Antibody Fv swaps against acyl carrier protein

The target was an acyl carrier protein, a member of the family of small proteins that shuttle acyl intermediates between enzymes.

Target sequence: MNTLTLAELIAQLQQAFAGFLGMDPAEVNPNASIKELGMDSLTAVELAIDIEDRLGVSLFLTDFTGRETIAGLAASFLEERVA

The site was mostly helical, with the acidic E46, D50, E52 and D53 and the basic R54 lying alongside the hydrophobic F20, L42, V45 and I49. A loop bearing F60 and T62 bordered it.

Starting Fv: VH: QVQLQQSDAELVKPGASVKISCKASGYTGTYYTMHWVKQKPEQGLEWIGYITVYDGFTKYNEKFKGKATLTADKSSSTAYMQLNSLTSEDSAVYFCKMMALDYWGQGTTLTVSS VL: DIVMTQSQKFMSTSLGNRVSVTCKASQNIKNFLAWFQQKPGQSPKTLIYSATDRVSGVPDRFTGSGSGTDFTLTINNVQSEDLAEYFCQQYNSRPYTFGGGTKLEIK

Folding the sequences together gives this model.
């Protein structure tokens, strides 16, 4: 399994979200909430499925609120792997 | 609003191949997954796999590797599923659906008959 | 593969009644469970995701409950348009798998 840095994971998530939203990846604020980016919770869960299969990271949340951010999700994943 | 339009019903002979299309409209993004599902009345629903239309990344249910081939043309927002070496067991309704849980096409009936 | 079991193949009820459709997973799938409605001659529609969350536009008489391995779709105040087949699907693991379906008849 590839070891990803936080910045690399954030960039890959930005690319995926930008593709879904029809935006330039540079315009996807990694500190904006999923709701601020215009994604509802169902759509975000579905996108996370594709990301898991490609990148081997799990972004599934049992208590998804829509206040999650790309940067926060990336950080949470990497913290669990380092521990 | 997102709509998925599938190609018309097919009647084909055993041993043939068929290519079913699924065109997405009303969606402005380029990075989405198209999933395919097989439905037989007495055997229920089976997930075949998905393709990410943007770059052609695929994930298959192992049961359908070699039977199904998923492709996409992102410029036309169209996904395709080719089914090979058809037998009567492949007779079913096939649905495309956008993303894992959300939008379903109208279904394409495939009948394999001698 | 995770096996999804809907033990009731057919159910019959009257208008205004409450019915429950059950779904059991062969292993823990947390809350990664969806419910679909398929009316005769139509494609499926998603009713519930994350075990309990209604898709926008789905009437509130449809409720989902459960977690882990045992899940229930409850239809309160059954209406004539609820004549359909109901399927559960897990999305915890690939391949995604579906329950065998429960056909609801309204007498």
């Amino acid at each position: 399994m590839n070891t990803l840095t936080l910045a690399e994971l954030i960039a890959q998530l930005q690319q995926a979200f930008a593709g879904f939203l029809g935006m330039d990846p540079a315009e996807v604020n990694p500190n904006a909430s999923i709701k601020e980016l215009g994604m509802d919770s169902l759509t975000a869960v579905e996108l996370a499925i594709d990301i898991e299969d490609r990148l081997g990271v799990s972004l599934f949340l049992t208590d998804f609120t829509g206040r999650e951010t790309i940067a926060g999700l990336a950080a949470s994943f990497l913290e669990e792997r380092v521990a | 609003q997102v709509q998925l339009q599938q190609s018309d019903a097919e009647l084909v002979k055993p041993g043939a191949s068929v290519k079913i299309s699924c065109k997405a409209s009303g969606y402005t993004g380029t990075y989405y997954t198209m999933h395919w599902v097989k439905q037989k009345p007495e055997q229920g629903l089976e997930w075949i796999g998905y393709i990410t239309v943007y770059d052609g990344f695929t994930k298959y249910n192992e049961k359908f590797k070699g039977k199904a081939t998923l492709t996409a043309d992102k410029s036309s927002s169209t996904a395709y599923m080719q089914l090979n070496s058809l037998t009567s067991e492949d007779s079913a309704v096939y649905f495309c659906k956008m993303m894992a849980l959300d939008y379903w096409g109208q279904g394409t009936t495939l009948t394999v008959s001698s | 593969d995770i096996v999804m079991t809907q033990s009731q193949k057919f159910m019959s009820t009257s208008l205004g009644n409450r019915v429950s459709v059950t779904c059991k997973a062969s292993q823990n799938i947390k809350n990664f469970l969806a419910w679909f409605q398929q009316k005769p001659g139509q494609s499926p529609k998603t009713l519930i995701y994350s075990a309990t969350d209604r898709v926008s536009g789905v009437p509130d008489r449809f409720t989902g409950s459960g977690s882990g391995t045992d899940f229930t779709l409850t239809i309160n105040n059954v209406q004539s348009e609820d004549l359909a087949e109901y399927f559960c699907q897990q999305y915890n693991s690939r391949p995604y798998t579906f329950g065998g379906g429960t056909k609801l008849e309204i007498k």

Numbering ran sequentially along each chain, with binder residues marked VH or VL. All structures and binding changes came from computation, not experiment. Each candidate was built on the reference, the best design up to that point, which was initially the starting Fv.

1. VH D55->W/F57->D replaced a salt bridge to target R54 and a ring resting on target D53 and R54. Predicted affinity fell, and no reliable binding pose emerged. Losing the bridge and moving an acid next to target D53 were both plausible causes.

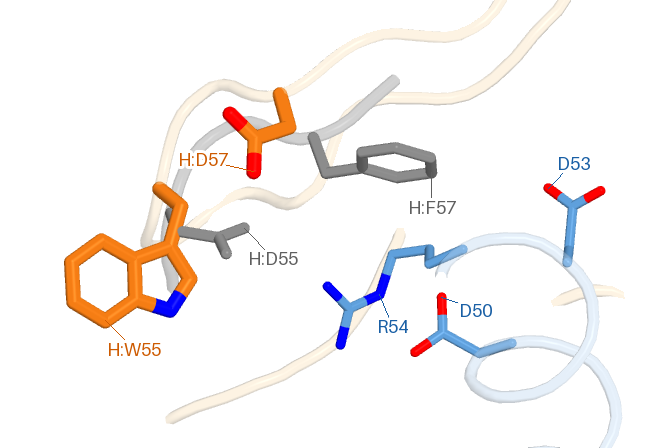
VH D55->W/F57->D near target D50, D53 and R54, with old side chains gray, new ones orange and target residues blue. Throughout, dashed lines are the polar contacts of just the one model drawn; the text counts only contacts that most of the models share.

2. In VH T30->L/F57->N, the threonine had shared a backbone hydrogen bond with target G19, and the phenylalanine had covered target D53 and R54. Computed binding went down sharply. The Fv could not be placed with confidence. Since leucine can make the same backbone bond, the lost ring seemed the likelier cause.

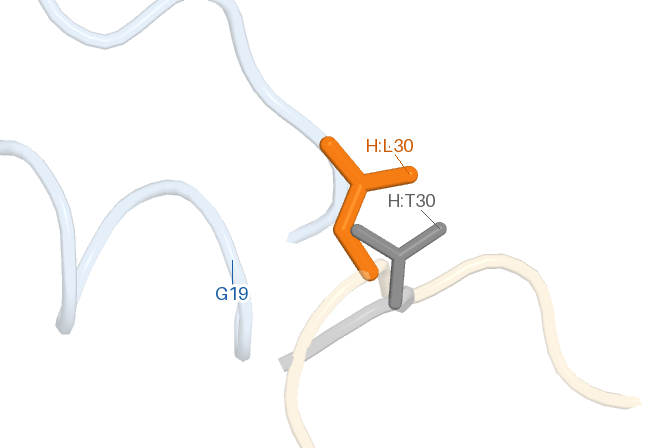
VH T30->L beside target G19.

3. VH Y27->A/T52->R changed a tyrosine that lay against target F20 and bonded to its backbone, and a threonine hydrogen-bonded to target D50 and R54. The predicted loss was large, with no dependable pose. A long cation may have been both crowded and repelled beside target R54, though that swap was not isolated.

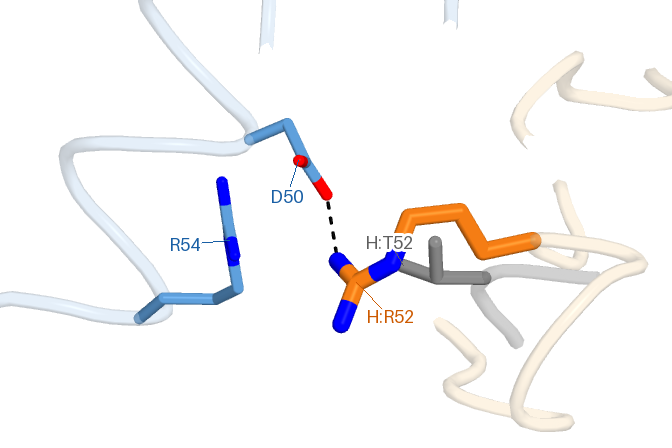
VH T52->R with target D50 and R54.

4. VH M99->F/VL F32->Y altered the CDR-H3 contact with target F20 and E46 and the CDR-L1 contact with target F60. Predicted affinity held about level, so the reference stayed. VH F99 kept the methionine's partners, suggesting room for a ring. VL Y32 shifted to target L61, and VL N31 lost its hydrogen bond to the target T62 backbone.

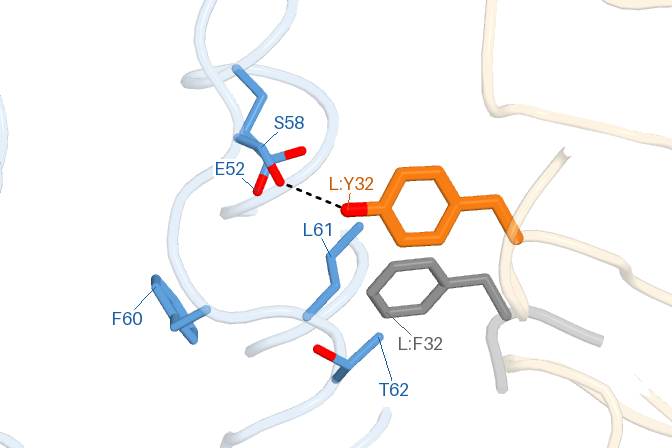
VL F32->Y near target F60, L61 and T62.

5. Before VH Y50->W/VL R94->T, the tyrosine hydrogen-bonded to target D50 and D53, while the arginine formed a salt bridge with target D53 and bonded to the I49 backbone. The pair was predicted to weaken binding greatly. No trustworthy pose remained, probably because the target's acidic patch had lost polar partners from both chains.

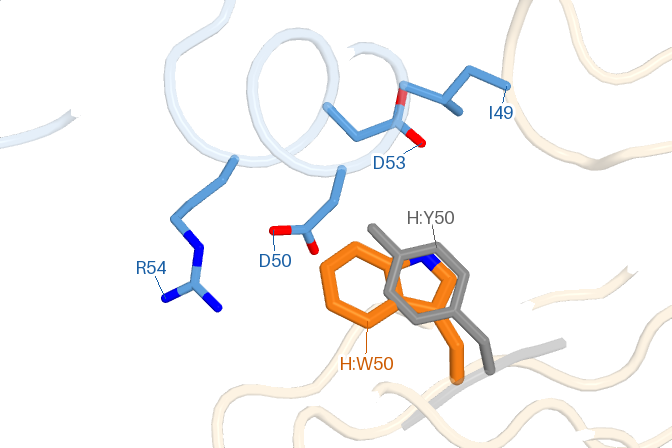
VH Y50->W with target I49, D50, D53 and R54.

6. VH F57->R/M99->L exchanged the ring over target D53 and R54 and the methionine against target F20 and E46. Predicted affinity fell steeply, and the pose became uncertain. Arginine may have been repelled by target R54 while giving up the ring's packing, although the leucine could also have contributed.

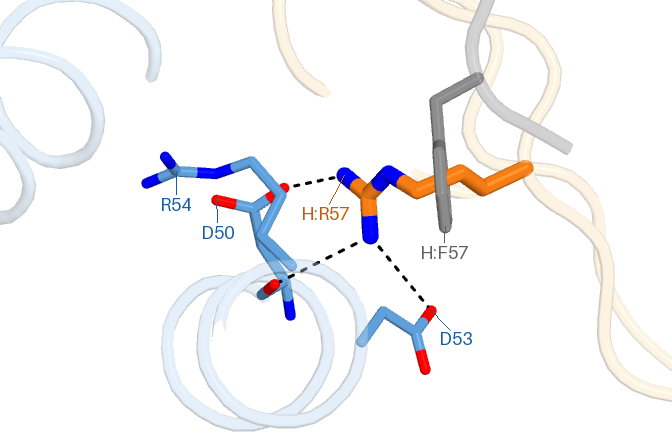
VH F57->R near target D50, D53 and R54.

7. VH F57->Y/VL Y96->L varied the same ring, together with a CDR-L3 tyrosine that grazed target I49. Computed binding was essentially unchanged. VH Y57 kept the packing and added a hydrogen bond to the target D53 backbone, consistent with a six-membered aromatic ring suiting this spot. VL L96 made no lasting contact, while VL R94 settled against target I49.

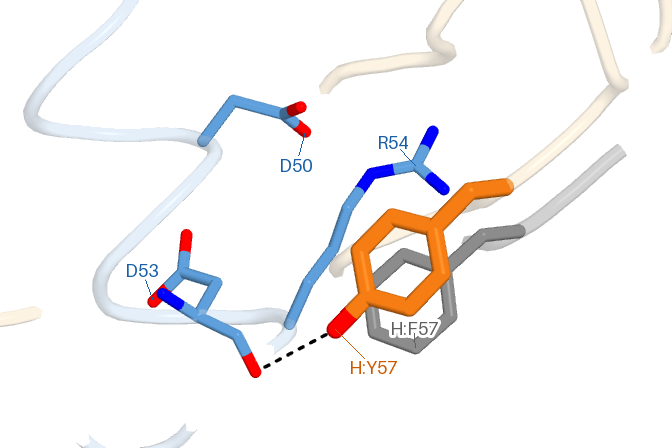
VH F57->Y beside target D50, D53 and R54.

8. VH Y31->F/VL Y49->H came next. VH Y31 had touched target G19, L47 and R54 and hydrogen-bonded to D50, R54 and the G19 backbone; VL Y49, in the framework, had rested on target L42. Predicted affinity hardly moved. VH F31 only brushed target F20, VL H49 stayed on L42, and VH T33 and L101 lost their respective contacts with target D50 and E46. The contacts did not explain why so much could go at no apparent cost.

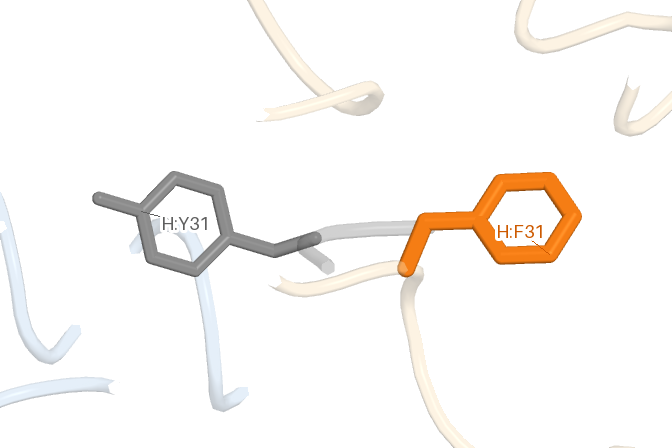
VH Y31->F, with the old binder overlaid on the new pose and no target residue near enough to draw.

9. VH Y27->D/VL F32->Y replaced the rings lying against target F20 and F60, respectively. There was no clear predicted gain or loss. VH D27 left the target, and VL Y32 met target L61 and bonded to the T62 backbone. Hydrogen bonds from VL N31 to target T62 and from VH D102 to target E46 disappeared. The VH Y27 contact appeared dispensable, unless the new tyrosine had compensated.

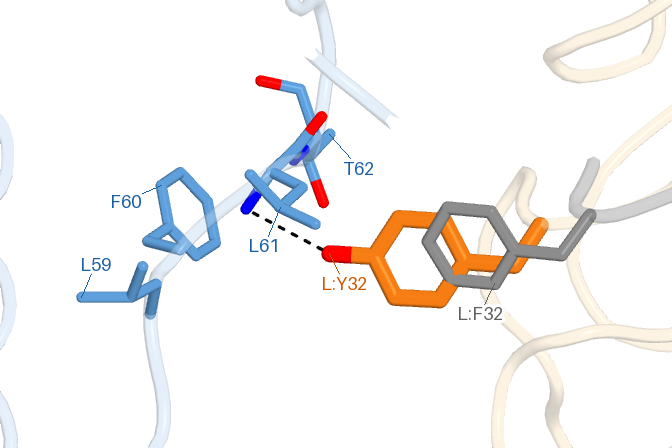
VL F32->Y along target L59, F60, L61 and T62.

10. VH F57->H/A100->Y changed the ring on target D53 and R54 and a small CDR-H3 residue against target I49. Computed binding went far down, leaving no convincing pose. Tyrosine may have been too bulky against the helix, or histidine too polar a substitute for phenylalanine.

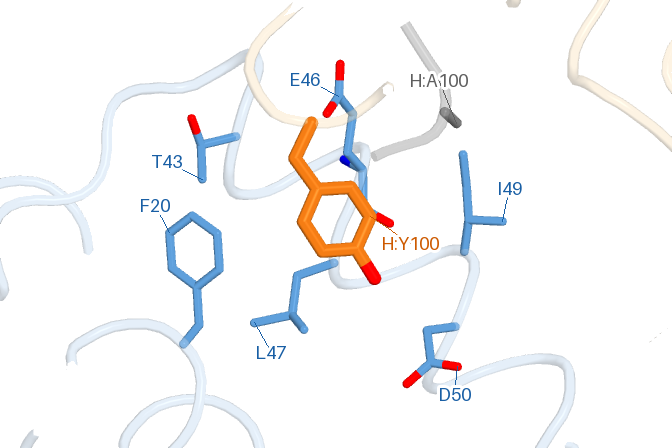
VH A100->Y overlaid on the reference pose, near target F20, E46, I49 and D50.

11. VH Y50->R/M98->K replaced the tyrosine bonded to target D50 and D53 and a methionine with no regular target contact. Predicted affinity stayed about the same. VH R50 formed salt bridges with both acids, apparently an even trade for the hydrogen bonds, and VH K98 remained unengaged. VH T33 lost touch with target D50, as did VL K30 with target T62.

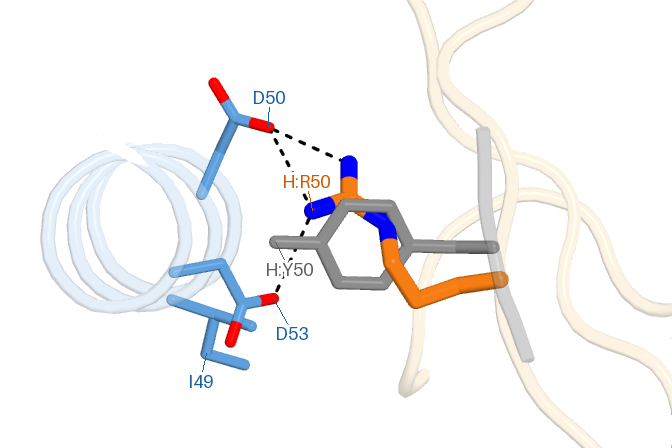
VH Y50->R with target I49, D50 and D53.

12. In VH Y27->M/M99->N, both old residues had touched target F20, and the methionine also E46. Computed binding remained level. VH M27 had no stable contact, and VH N99 only skimmed the methionine's partners. The VL N31 bond to target T62 and VL F32 packing against target F60 also lapsed, suggesting that these contacts mattered little.

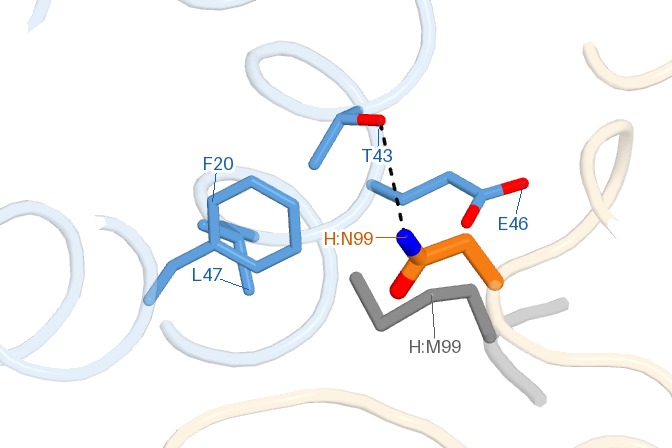
VH M99->N near target F20, T43, E46 and L47.

13. VH Y50->R/VL N31->L changed the tyrosine at target D50 and D53 and the asparagine that touched and bonded to target T62. The predicted effect was neutral. VH R50 again bridged both acids, though nearby target R54 may have offset the attraction. VL L31 and K30 were off the target, and VH D102 lost its backbone bond to target E46.

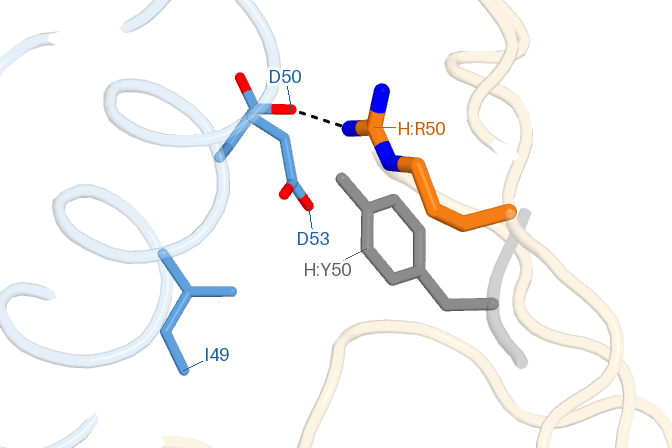
VH Y50->R beside target I49, D50 and D53.

14. VH Y31->R/D55->L replaced partners of target R54: the tyrosine that also reached G19, L47 and D50, and the salt-bridging aspartate. A large predicted loss followed, without a credible pose. Removing the acid while adding a cation probably made the surroundings of target R54 unfavorable.

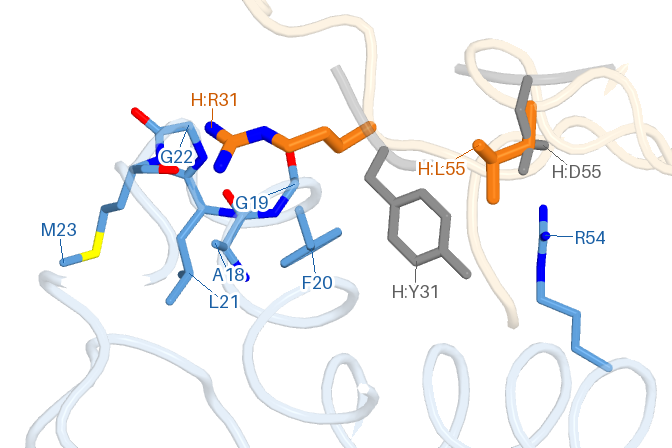
VH Y31->R/D55->L overlaid on the reference pose, near target G19, F20 and R54.

15. VH Y32->Q/VL Y96->F changed one tyrosine with no persistent target contact and another at the fringe of target I49. Predicted affinity rose, and this candidate became the reference. VL F96 now sat against target I49, and VH K59 gained a salt bridge to target D53. VH T30, T33 and M99 lost contacts with target G19, D50 and F20, respectively. Dropping the hydroxyl may have suited the nonpolar isoleucine, but neither swap was tested alone.

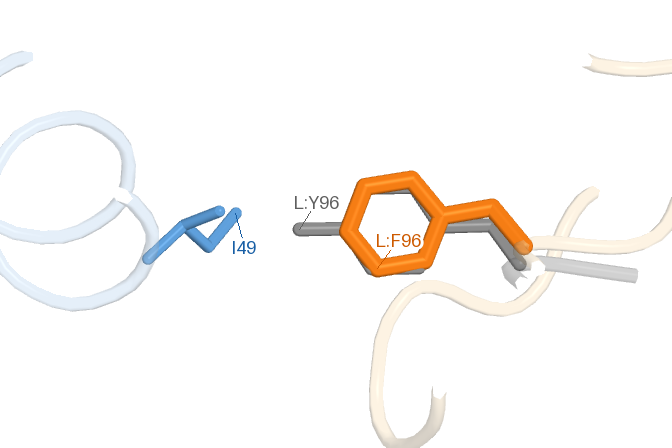
VL Y96->F beside target I49.

16. VH Y54->F/D102->H altered residues that had no consistent target contact in the new reference. Computed binding showed no real change, and the swaps were not kept. VH F54 stayed unengaged, while VH H102 reached target L42, perhaps too peripheral an addition to matter.

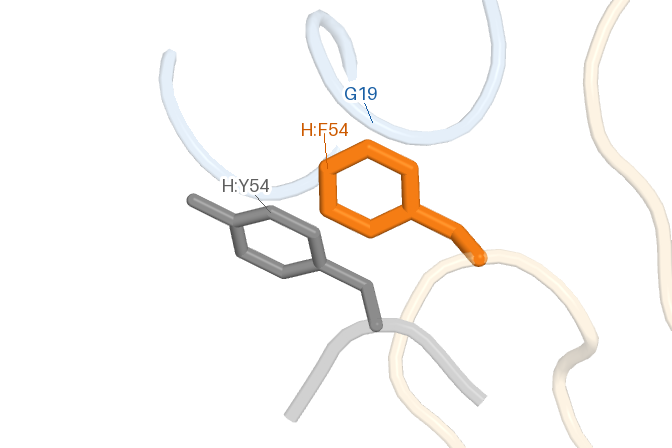
VH Y54->F near target G19.

17. VH Y31->Q/VL Y49->F followed. In this reference, VH Y31 lay against target G19, F20 and D50 and hydrogen-bonded to D50, while VL Y49 touched target L42. Predicted affinity was about equal. VH Q31 kept the G19 and F20 contacts and made a backbone bond with G19; VL F49 spread over target S41, L42 and V45. These additions may have balanced the lost bond to target D50.

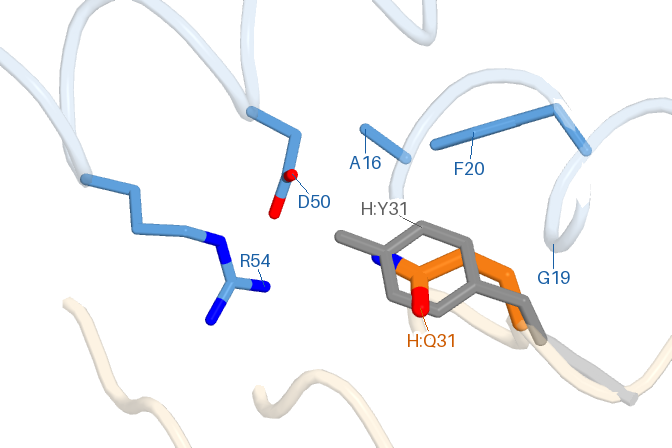
VH Y31->Q with target G19, F20, D50 and R54.

18. VH G29->F/Y31->T replaced a glycine that lightly met target G19 and G22, and the tyrosine at target G19, F20 and D50. Computed binding went up, and both swaps were kept. VH T31 rested on target F20, while VH F29 found no steady partner. The swapped residues' contacts did not explain the gain; a reshaped CDR-H1 may have let its neighbors sit better.

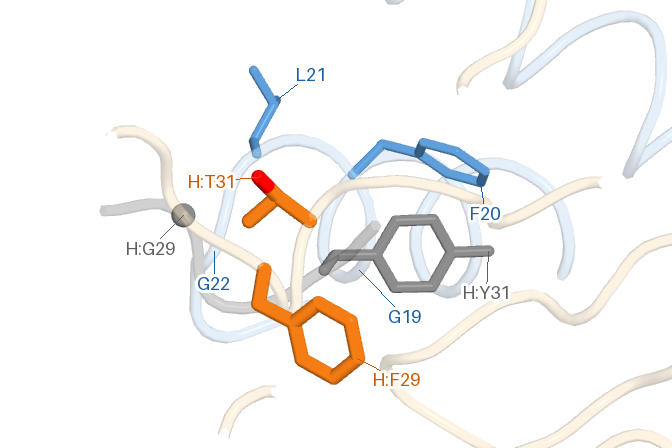
VH G29->F/Y31->T near target G19, F20, L21 and G22, with the old binder overlaid on the new pose.

Candidate 18 was the best overall, carrying VH G29->F/Y31->T/Y32->Q and VL Y96->F. Its predicted gain over the start was large, and its interface was modelled with moderate confidence.

Final Fv: VH: QVQLQQSDAELVKPGASVKISCKASGYTFTTQTMHWVKQKPEQGLEWIGYITVYDGFTKYNEKFKGKATLTADKSSSTAYMQLNSLTSEDSAVYFCKMMALDYWGQGTTLTVSS VL: DIVMTQSQKFMSTSLGNRVSVTCKASQNIKNFLAWFQQKPGQSPKTLIYSATDRVSGVPDRFTGSGSGTDFTLTINNVQSEDLAEYFCQQYNSRPFTFGGGTKLEIK

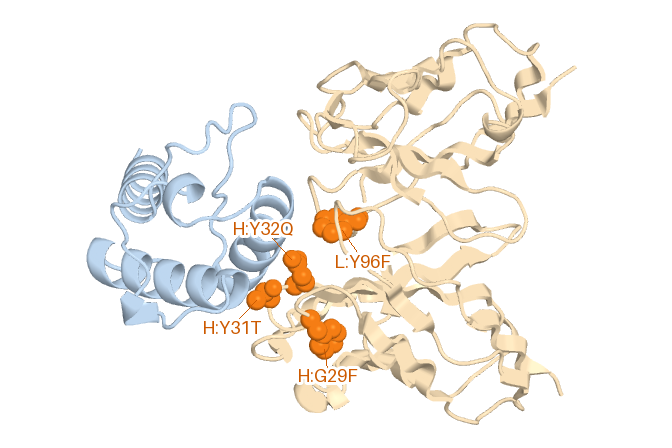
The final complex, with the target pale blue, the binder pale orange and side chains differing from the start as orange spheres.

The predictions favored matching the target's charged patch: cations at VH K59 and VL R94 for target D53, with the arginine also reaching E52, hydroxyls at VH Y50 and T52 for target D53 and D50, and an acid at VH D55 for target R54. Arginine also served at VH 50, while VH 57 appeared to need phenylalanine or tyrosine.

Around that patch, they favored nonpolar packing: VL F96 and VH M99 on target I49, VL Y91 on V45, and VL Y49 and VH A100 on L42. Target F20 ended up surrounded by VH T31, T33, T52 and Y54. VH 27 and the CDR-L1 contacts with the target's loop tolerated change.

The predictions argued against removing VH D55, VL R94 or the six-membered ring at VH 57, against arginine at VH 31, 52 or 57 near target R54, and against bulky rings such as VH W50 or Y100. Each caution was inferred from paired swaps, so none was established for a single residue.